A lysine in a surface loop, flanked by glycine and leucine residues, lends a positive charge to an otherwise largely hydrophobic site on a lipocalin-like domain-containing protein from Flavobacterium.

Target: MVACSSTDGNDSGKNSVTDNYFNPPTWIQGTWKEDTTGAILIFTTNDIKYSFNNNTTSFSREITKFSYDYPQQISSTSNLYIVDFTQGLKGTLVRFNFVNESGTKIKSQGYLAGNYTKQ

Starting antibody Fv: VH: QVQLVQSGAEVKKPGASVKVSCKASGYTSNFYEAHWVRQAPGQGLEWMGEIDPLRGDTNYNEKFKSRVTMTRDTSTSTVYMELSSLRSEDTAVYYCARVDFFGPSALWGQGTTVTVSS VL: DIQMTQSPSSLSASVGDRVTITCRASQGISSRLAWYQQKPGKAPKLLIYSASRLGTGVPSRFSGSGSGTDFTFTISSLQPEDIATYYCQQLYSPPYTFGQGTKLEIK

Predicted starting complex, target first:
């Protein structure tokens, strides 16, 4: 089946099967603010986080609670990051679709659509 | 510890409108869908529609589409369902239900009794 | 619209009995089915989601199975507090319809 997700120092609480939920490419890593609403997207090496109204949500952590359907990376290029996951009770497919517009701008054409500026 | 608290009972005449509120207490998540379900006396459950409070998107059961409006106020974690042109067959308990976007949580409000009588 | 037909509409059983309720969809709904318990005067409570998965804090005597059009809900050993009406709901395609309910009584 699947290879281990990480070769870095193995820290407590990490599960090699669950470490592959998200793998954001380097160009998207960091903190991004939606130009209209001020909502925040945060991409790390293994997570996508969303912050709005003083509430921050980790997509990796929330999806990990329900290991029924893991995210699937569809594309990860220098200009495009697309990943699918399944919404909870309804089982609806959810697509993140991020486009690299410049070094300081990205666009979400999928879930959480909008224009985001690097912070 | 999430709790859904709905507005109080309403008595209405035919032709009026009613607006029911549903507030999430002790909870500020951005990721859920609010569903509205009604139950006439002695009857089963009937799905009326849903709203995504983050985006404001709605999806209504066609049976109610011409008379129902669902809205939200994100600053108070409150969703609303308004039903217009009320008839006696609209007499029911109206429930809001919160369906977690990520997981298996479906929490229900306590229900709001709406009585339509002349 | 997807019609959900529950059987039986009512049943009576003794404490300790195995209870089975079925739900049939008018078309395939994959495993996108939930089961709810509703006690008199109370809101429904989620018991089973995705046809077979237990909701949070739900006792293990409750279970569900099925896929496609035919679904089964089981209480392995009936308890006095299980007196309720049980509903299935399809979550495949709006409108997200419910079955007509099954009223469960204790002898």

All structures and binding effects here come from prediction, not laboratory tests. Numbering is sequential along each chain, and residues without VH or VL belong to the target. Each variant is built on and compared with the best design so far, the incumbent.

VH L54 rests against Y50 and F52, and VL L91 against L89 and K90. Should L to Q at VH position 54 with L to W at VL position 91 be avoided? Yes, predicted binding drops. The tryptophan keeps the leucine's partners, but the glutamine disengages and VH N30 loses its hydrogen bonds. A polar side chain probably suits this aromatic patch poorly.

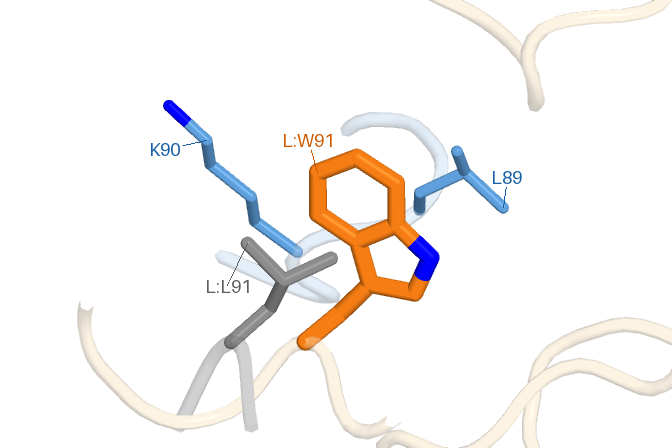
L to W at VL position 91 beside L89 and K90, with old side chains gray, new ones orange and target residues blue. Each close-up shows one of several predicted models, with close polar atoms joined by dashes; the text counts only contacts that most of the models share.

VH F101 lies against F85, Q87, V94 and Y111, its backbone bonded to G88, while VH S105 grazes L89. Do F to W at VH position 101, S to N at VH position 105 and L to H at VL position 91, beside L89 and K90, make a weaker or stronger partner? Far weaker, the prediction suggests. No reliable binding arrangement emerges, so the cause cannot be traced.

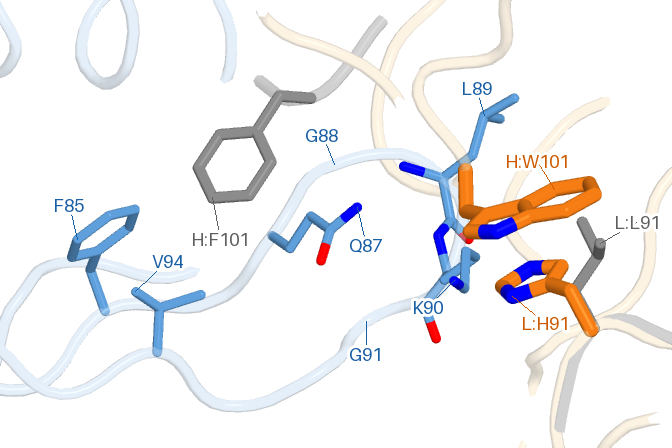
F to W at VH position 101 and L to H at VL position 91, overlaid on the earlier pose near F85, L89 and K90.

VH N30 hydrogen-bonds to N55 and the F52 backbone, VH G103 skims F66, G88 and L89, and VH A106 brushes L89. Do N to L at position 30, G to K at 103 and A to L at 106, all in VH, weaken or strengthen the grip? They are predicted to strengthen it, and this variant becomes the incumbent. VH L30 settles against Y50, F52 and N55, and VH K103 against F66, while VH L106 only brushes L89. Covering aromatic surface may outweigh the lost hydrogen bonds.

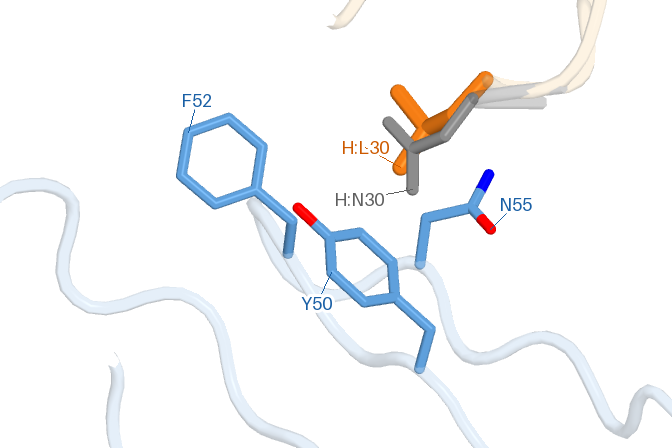
N to L at VH position 30, with Y50, F52 and N55.

VH E50 forms a salt bridge with K90, and VH F101 sits among F85, V94 and Y111. Do E to D at VH position 50 and F to R at VH position 101 reduce the hold? Yes, the predicted hold is greatly reduced, with no dependable pose. Charge in a hydrophobic pocket or a shorter reach toward K90 could be responsible.

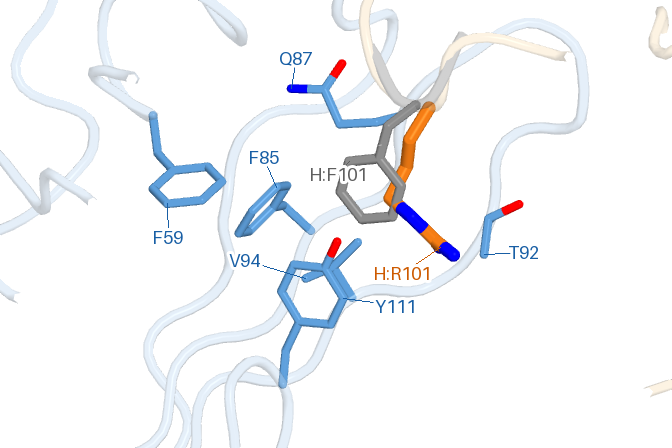
F to R at VH position 101, with F85, Q87, V94 and Y111.

VH L30 now covers Y50, F52 and N55, and VH K103 meets F66. Should reverting them, L to N at position 30 and K to G at 103, be avoided? Yes, computed binding falls. The asparagine regains its F52 backbone bond but leaves Y50, and the glycine hardly reaches F66. Since VH L106 remains, at least one of the reverted positions seems to matter.

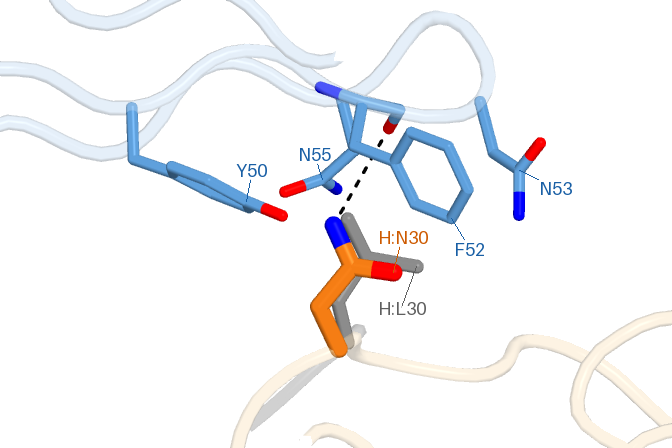
L to N at VH position 30, with Y50, F52, N53 and N55.

VL Y49 touches L89, and VL L91 touches L89 and K90. Do Y to W at VL position 49 and L to Y at VL position 91 give a weaker or stronger partner? Much weaker, by prediction. The tryptophan keeps L89, but the new tyrosine loses it, and VL Y96 lets go of K90. Larger rings may crowd this loop.

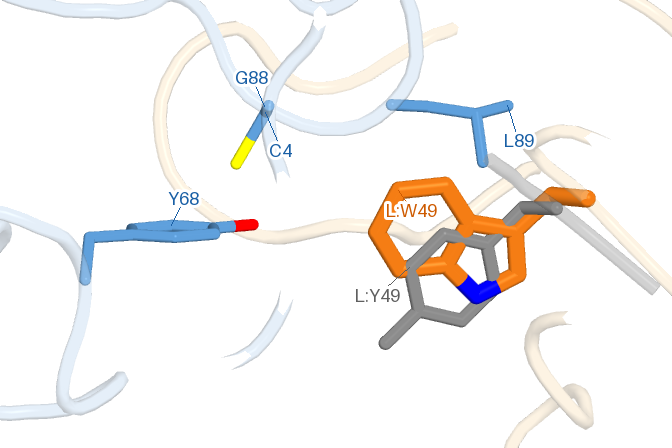
Y to W at VL position 49, with Y68, G88 and L89.

VH F102 nestles among T57, F59, E62, I63 and F66, while VL R53 grazes Y68. Do F to N at VH position 102 and R to M at VL position 53 loosen or tighten the grip? They loosen it sharply in the model. Neither new residue keeps a lasting contact, the binder shifts, and VH F101 leaves F85 and Q87. The lost ring probably anchored the loop against the target's helix.

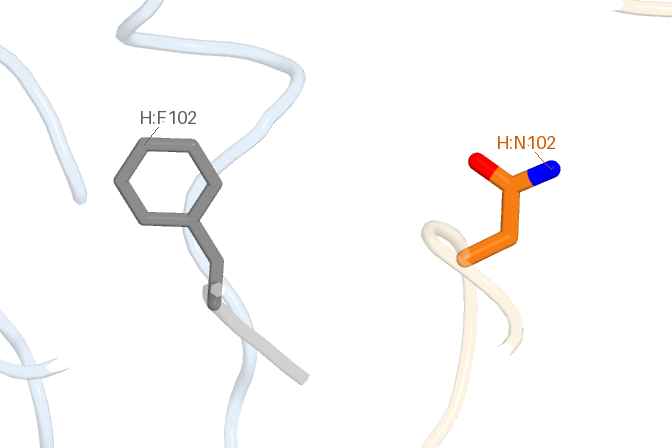
F to N at VH position 102, with the old binder overlaid on the new pose and no target residue near enough to draw.

VL R32 bonds to the G91 backbone and VL Y96 to K90, while VH F102 sits against the helix. Do F to T at VH position 102, R to T at VL position 32 and Y to D at VL position 96 reduce the hold? Yes, the modelled hold falls steeply. The binder shifts, and VH T102 merely skims K65. VL T32 touches K90 and VL D96 gains a salt bridge to it, but VH E33 loses its own. The new charge pair apparently cannot compensate.

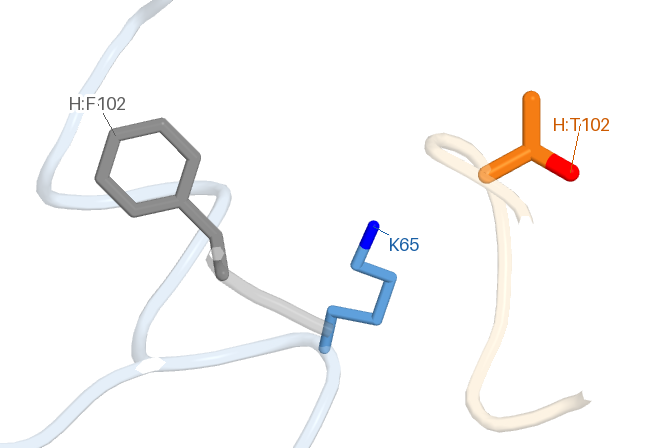
F to T at VH position 102 near K65, with the old binder overlaid on the new pose.

VH E33 engages Q87 and K90, and VH F101 occupies the F85 pocket. Should E to D at VH position 33 with F to L at VH position 101 be avoided? Yes, predicted binding plunges, and no trustworthy pose remains. Both changes preserve chemical character while shrinking the side chain, so reach may matter.

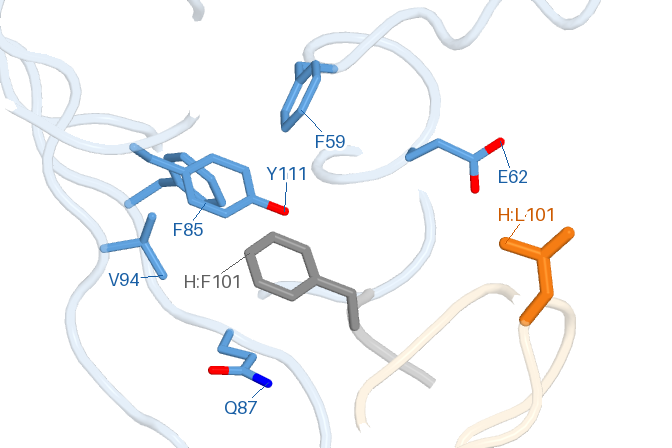
F to L at VH position 101, overlaid on the earlier pose near F85, Q87, V94 and Y111.

VH F102 contacts the helix, while VH S105 and VL R53 skim L89 and Y68 respectively. Do F to G at VH position 102, S to Y at VH position 105 and R to S at VL position 53 yield a weaker or stronger partner? Far weaker, as computed, with no settled pose. Removing the well-buried ring is the likeliest cause.

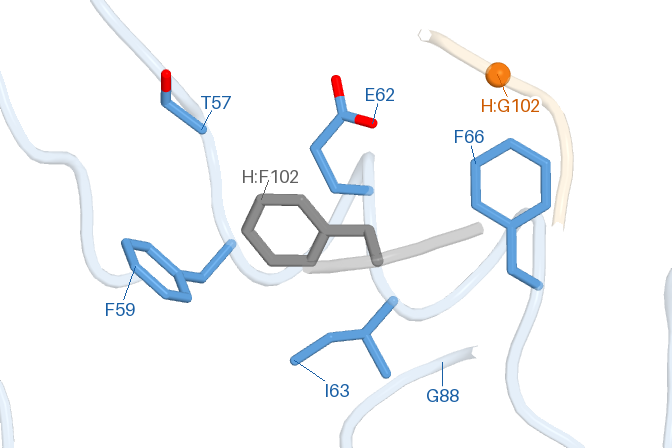
F to G at VH position 102, overlaid on the earlier pose near F59, I63 and F66.

What about E to Y at VH position 33, which pairs with K90, F to A at VH position 102, against the helix, and R to T at VL position 53, near Y68: does the grip weaken or strengthen? It is predicted to weaken greatly, and the binder cannot be placed reliably. Losing either the acid or the ring could explain this.

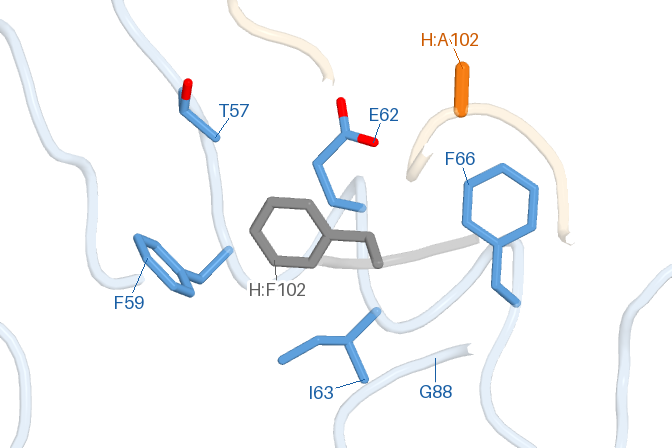
F to A at VH position 102, overlaid on the earlier pose near F59, I63 and F66.

VH F101 fills its pocket, and VH K103 leans on F66. Do F to L at VH position 101 and K to M at VH position 103 reduce the hold? Yes, the expected hold is much reduced. Methionine keeps F66, and leucine keeps Y111 and the G88 backbone bond but loses F85, Q87 and V94. Hydrophobicity without the ring's shape seems insufficient.

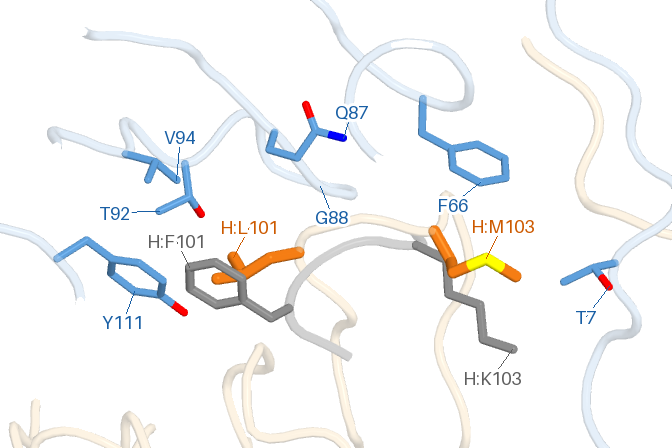
F to L at VH position 101 and K to M at VH position 103, with F66, G88, V94 and Y111.

VH E33 holds Q87 and K90, VH K103 meets F66, and VL R32 bonds to G91. Should E to D at VH position 33, K to Y at VH position 103 and R to I at VL position 32 be avoided? Yes, modelled binding declines. The aspartate keeps the salt bridge but misses Q87, the tyrosine touches K65 and F66, and the isoleucine touches K90 instead of G91. The lost hydrogen bonds may outweigh the added packing.

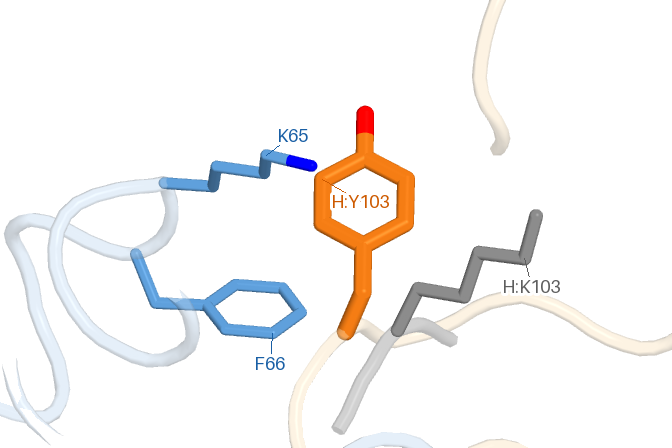
K to Y at VH position 103, with K65 and F66.

Neither VH S29 nor VH R55 makes lasting contact with the target. Do S to R at VH position 29 and R to F at VH position 55 make a weaker or stronger partner? Stronger, the prediction suggests, and this variant becomes the incumbent. The arginine forms a salt bridge with E62, the phenylalanine covers Y111 and L112, and VL R32 now bonds to T92 and the K90 backbone. Each change complements the nearby chemistry, so either could contribute.

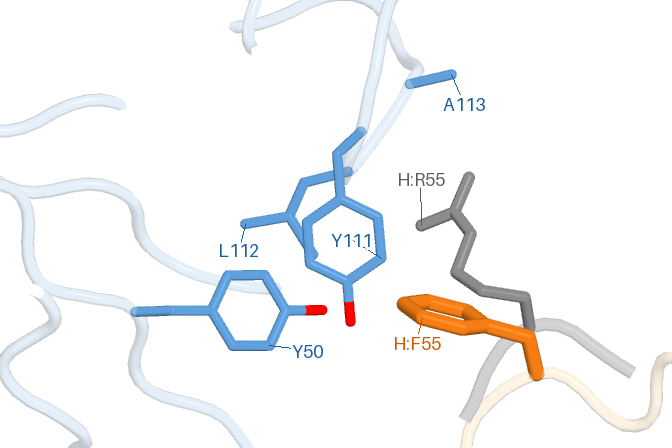
R to F at VH position 55, with Y50, Y111 and L112.

VH L30 touches Y50 and N55, VL R32 bonds to K90 and T92, and VL Y49 meets L89. Do L to I at VH position 30, R to L at VL position 32 and Y to F at VL position 49 weaken or strengthen the grip? They weaken it, by prediction. The isoleucine and phenylalanine keep the same partners, but the leucine only grazes K90 and G91, and VH F102 loses T57 and a backbone bond to G88. Removing the arginine's hydrogen bonds is a plausible cause.

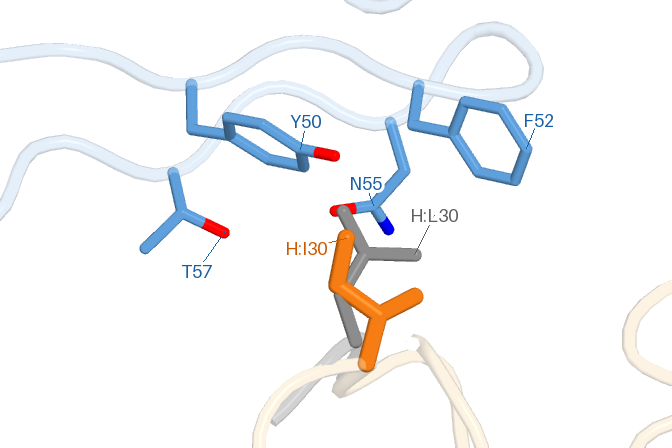
L to I at VH position 30, with Y50, F52, N55 and T57.

The best design overall carries VH R29, L30, F55, K103 and L106, and is predicted to bind far better than the start.

Final design: VH: QVQLVQSGAEVKKPGASVKVSCKASGYTRLFYEAHWVRQAPGQGLEWMGEIDPLFGDTNYNEKFKSRVTMTRDTSTSTVYMELSSLRSEDTAVYYCARVDFFKPSLLWGQGTTVTVSS VL: DIQMTQSPSSLSASVGDRVTITCRASQGISSRLAWYQQKPGKAPKLLIYSASRLGTGVPSRFSGSGSGTDFTFTISSLQPEDIATYYCQQLYSPPYTFGQGTKLEIK

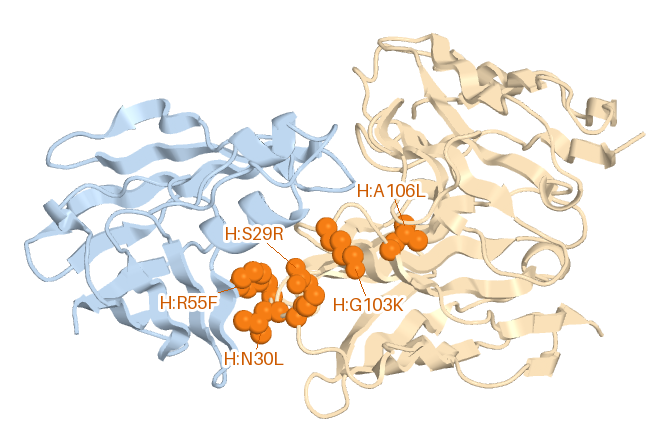
The final complex, with the target pale blue, the binder pale orange and side chains that differ from the start as orange spheres.

Although these changes were always tried in combination, the predictions favor a consistent picture. Keep phenylalanine at VH positions 101 and 102, for the F85 pocket and the helix around F59 and F66. Meet K90 with VH E33, VH E50 and VL Y96, bond to its loop with VL R32, and surround L89 with VH V99, VL Y49 and VL L91. Around this core, the predictions favor hydrophobic side chains at VH positions 30, 31, 54 and 55 for the patch spanning Y50, F52, Y111 and L112, arginine at VH position 29 for E62, and a long side chain at VH position 103 for F66. They argue against replacing either central phenylalanine, shortening the glutamates, putting a ring at VL position 91, or trading away the hydrogen bonds of VL R32.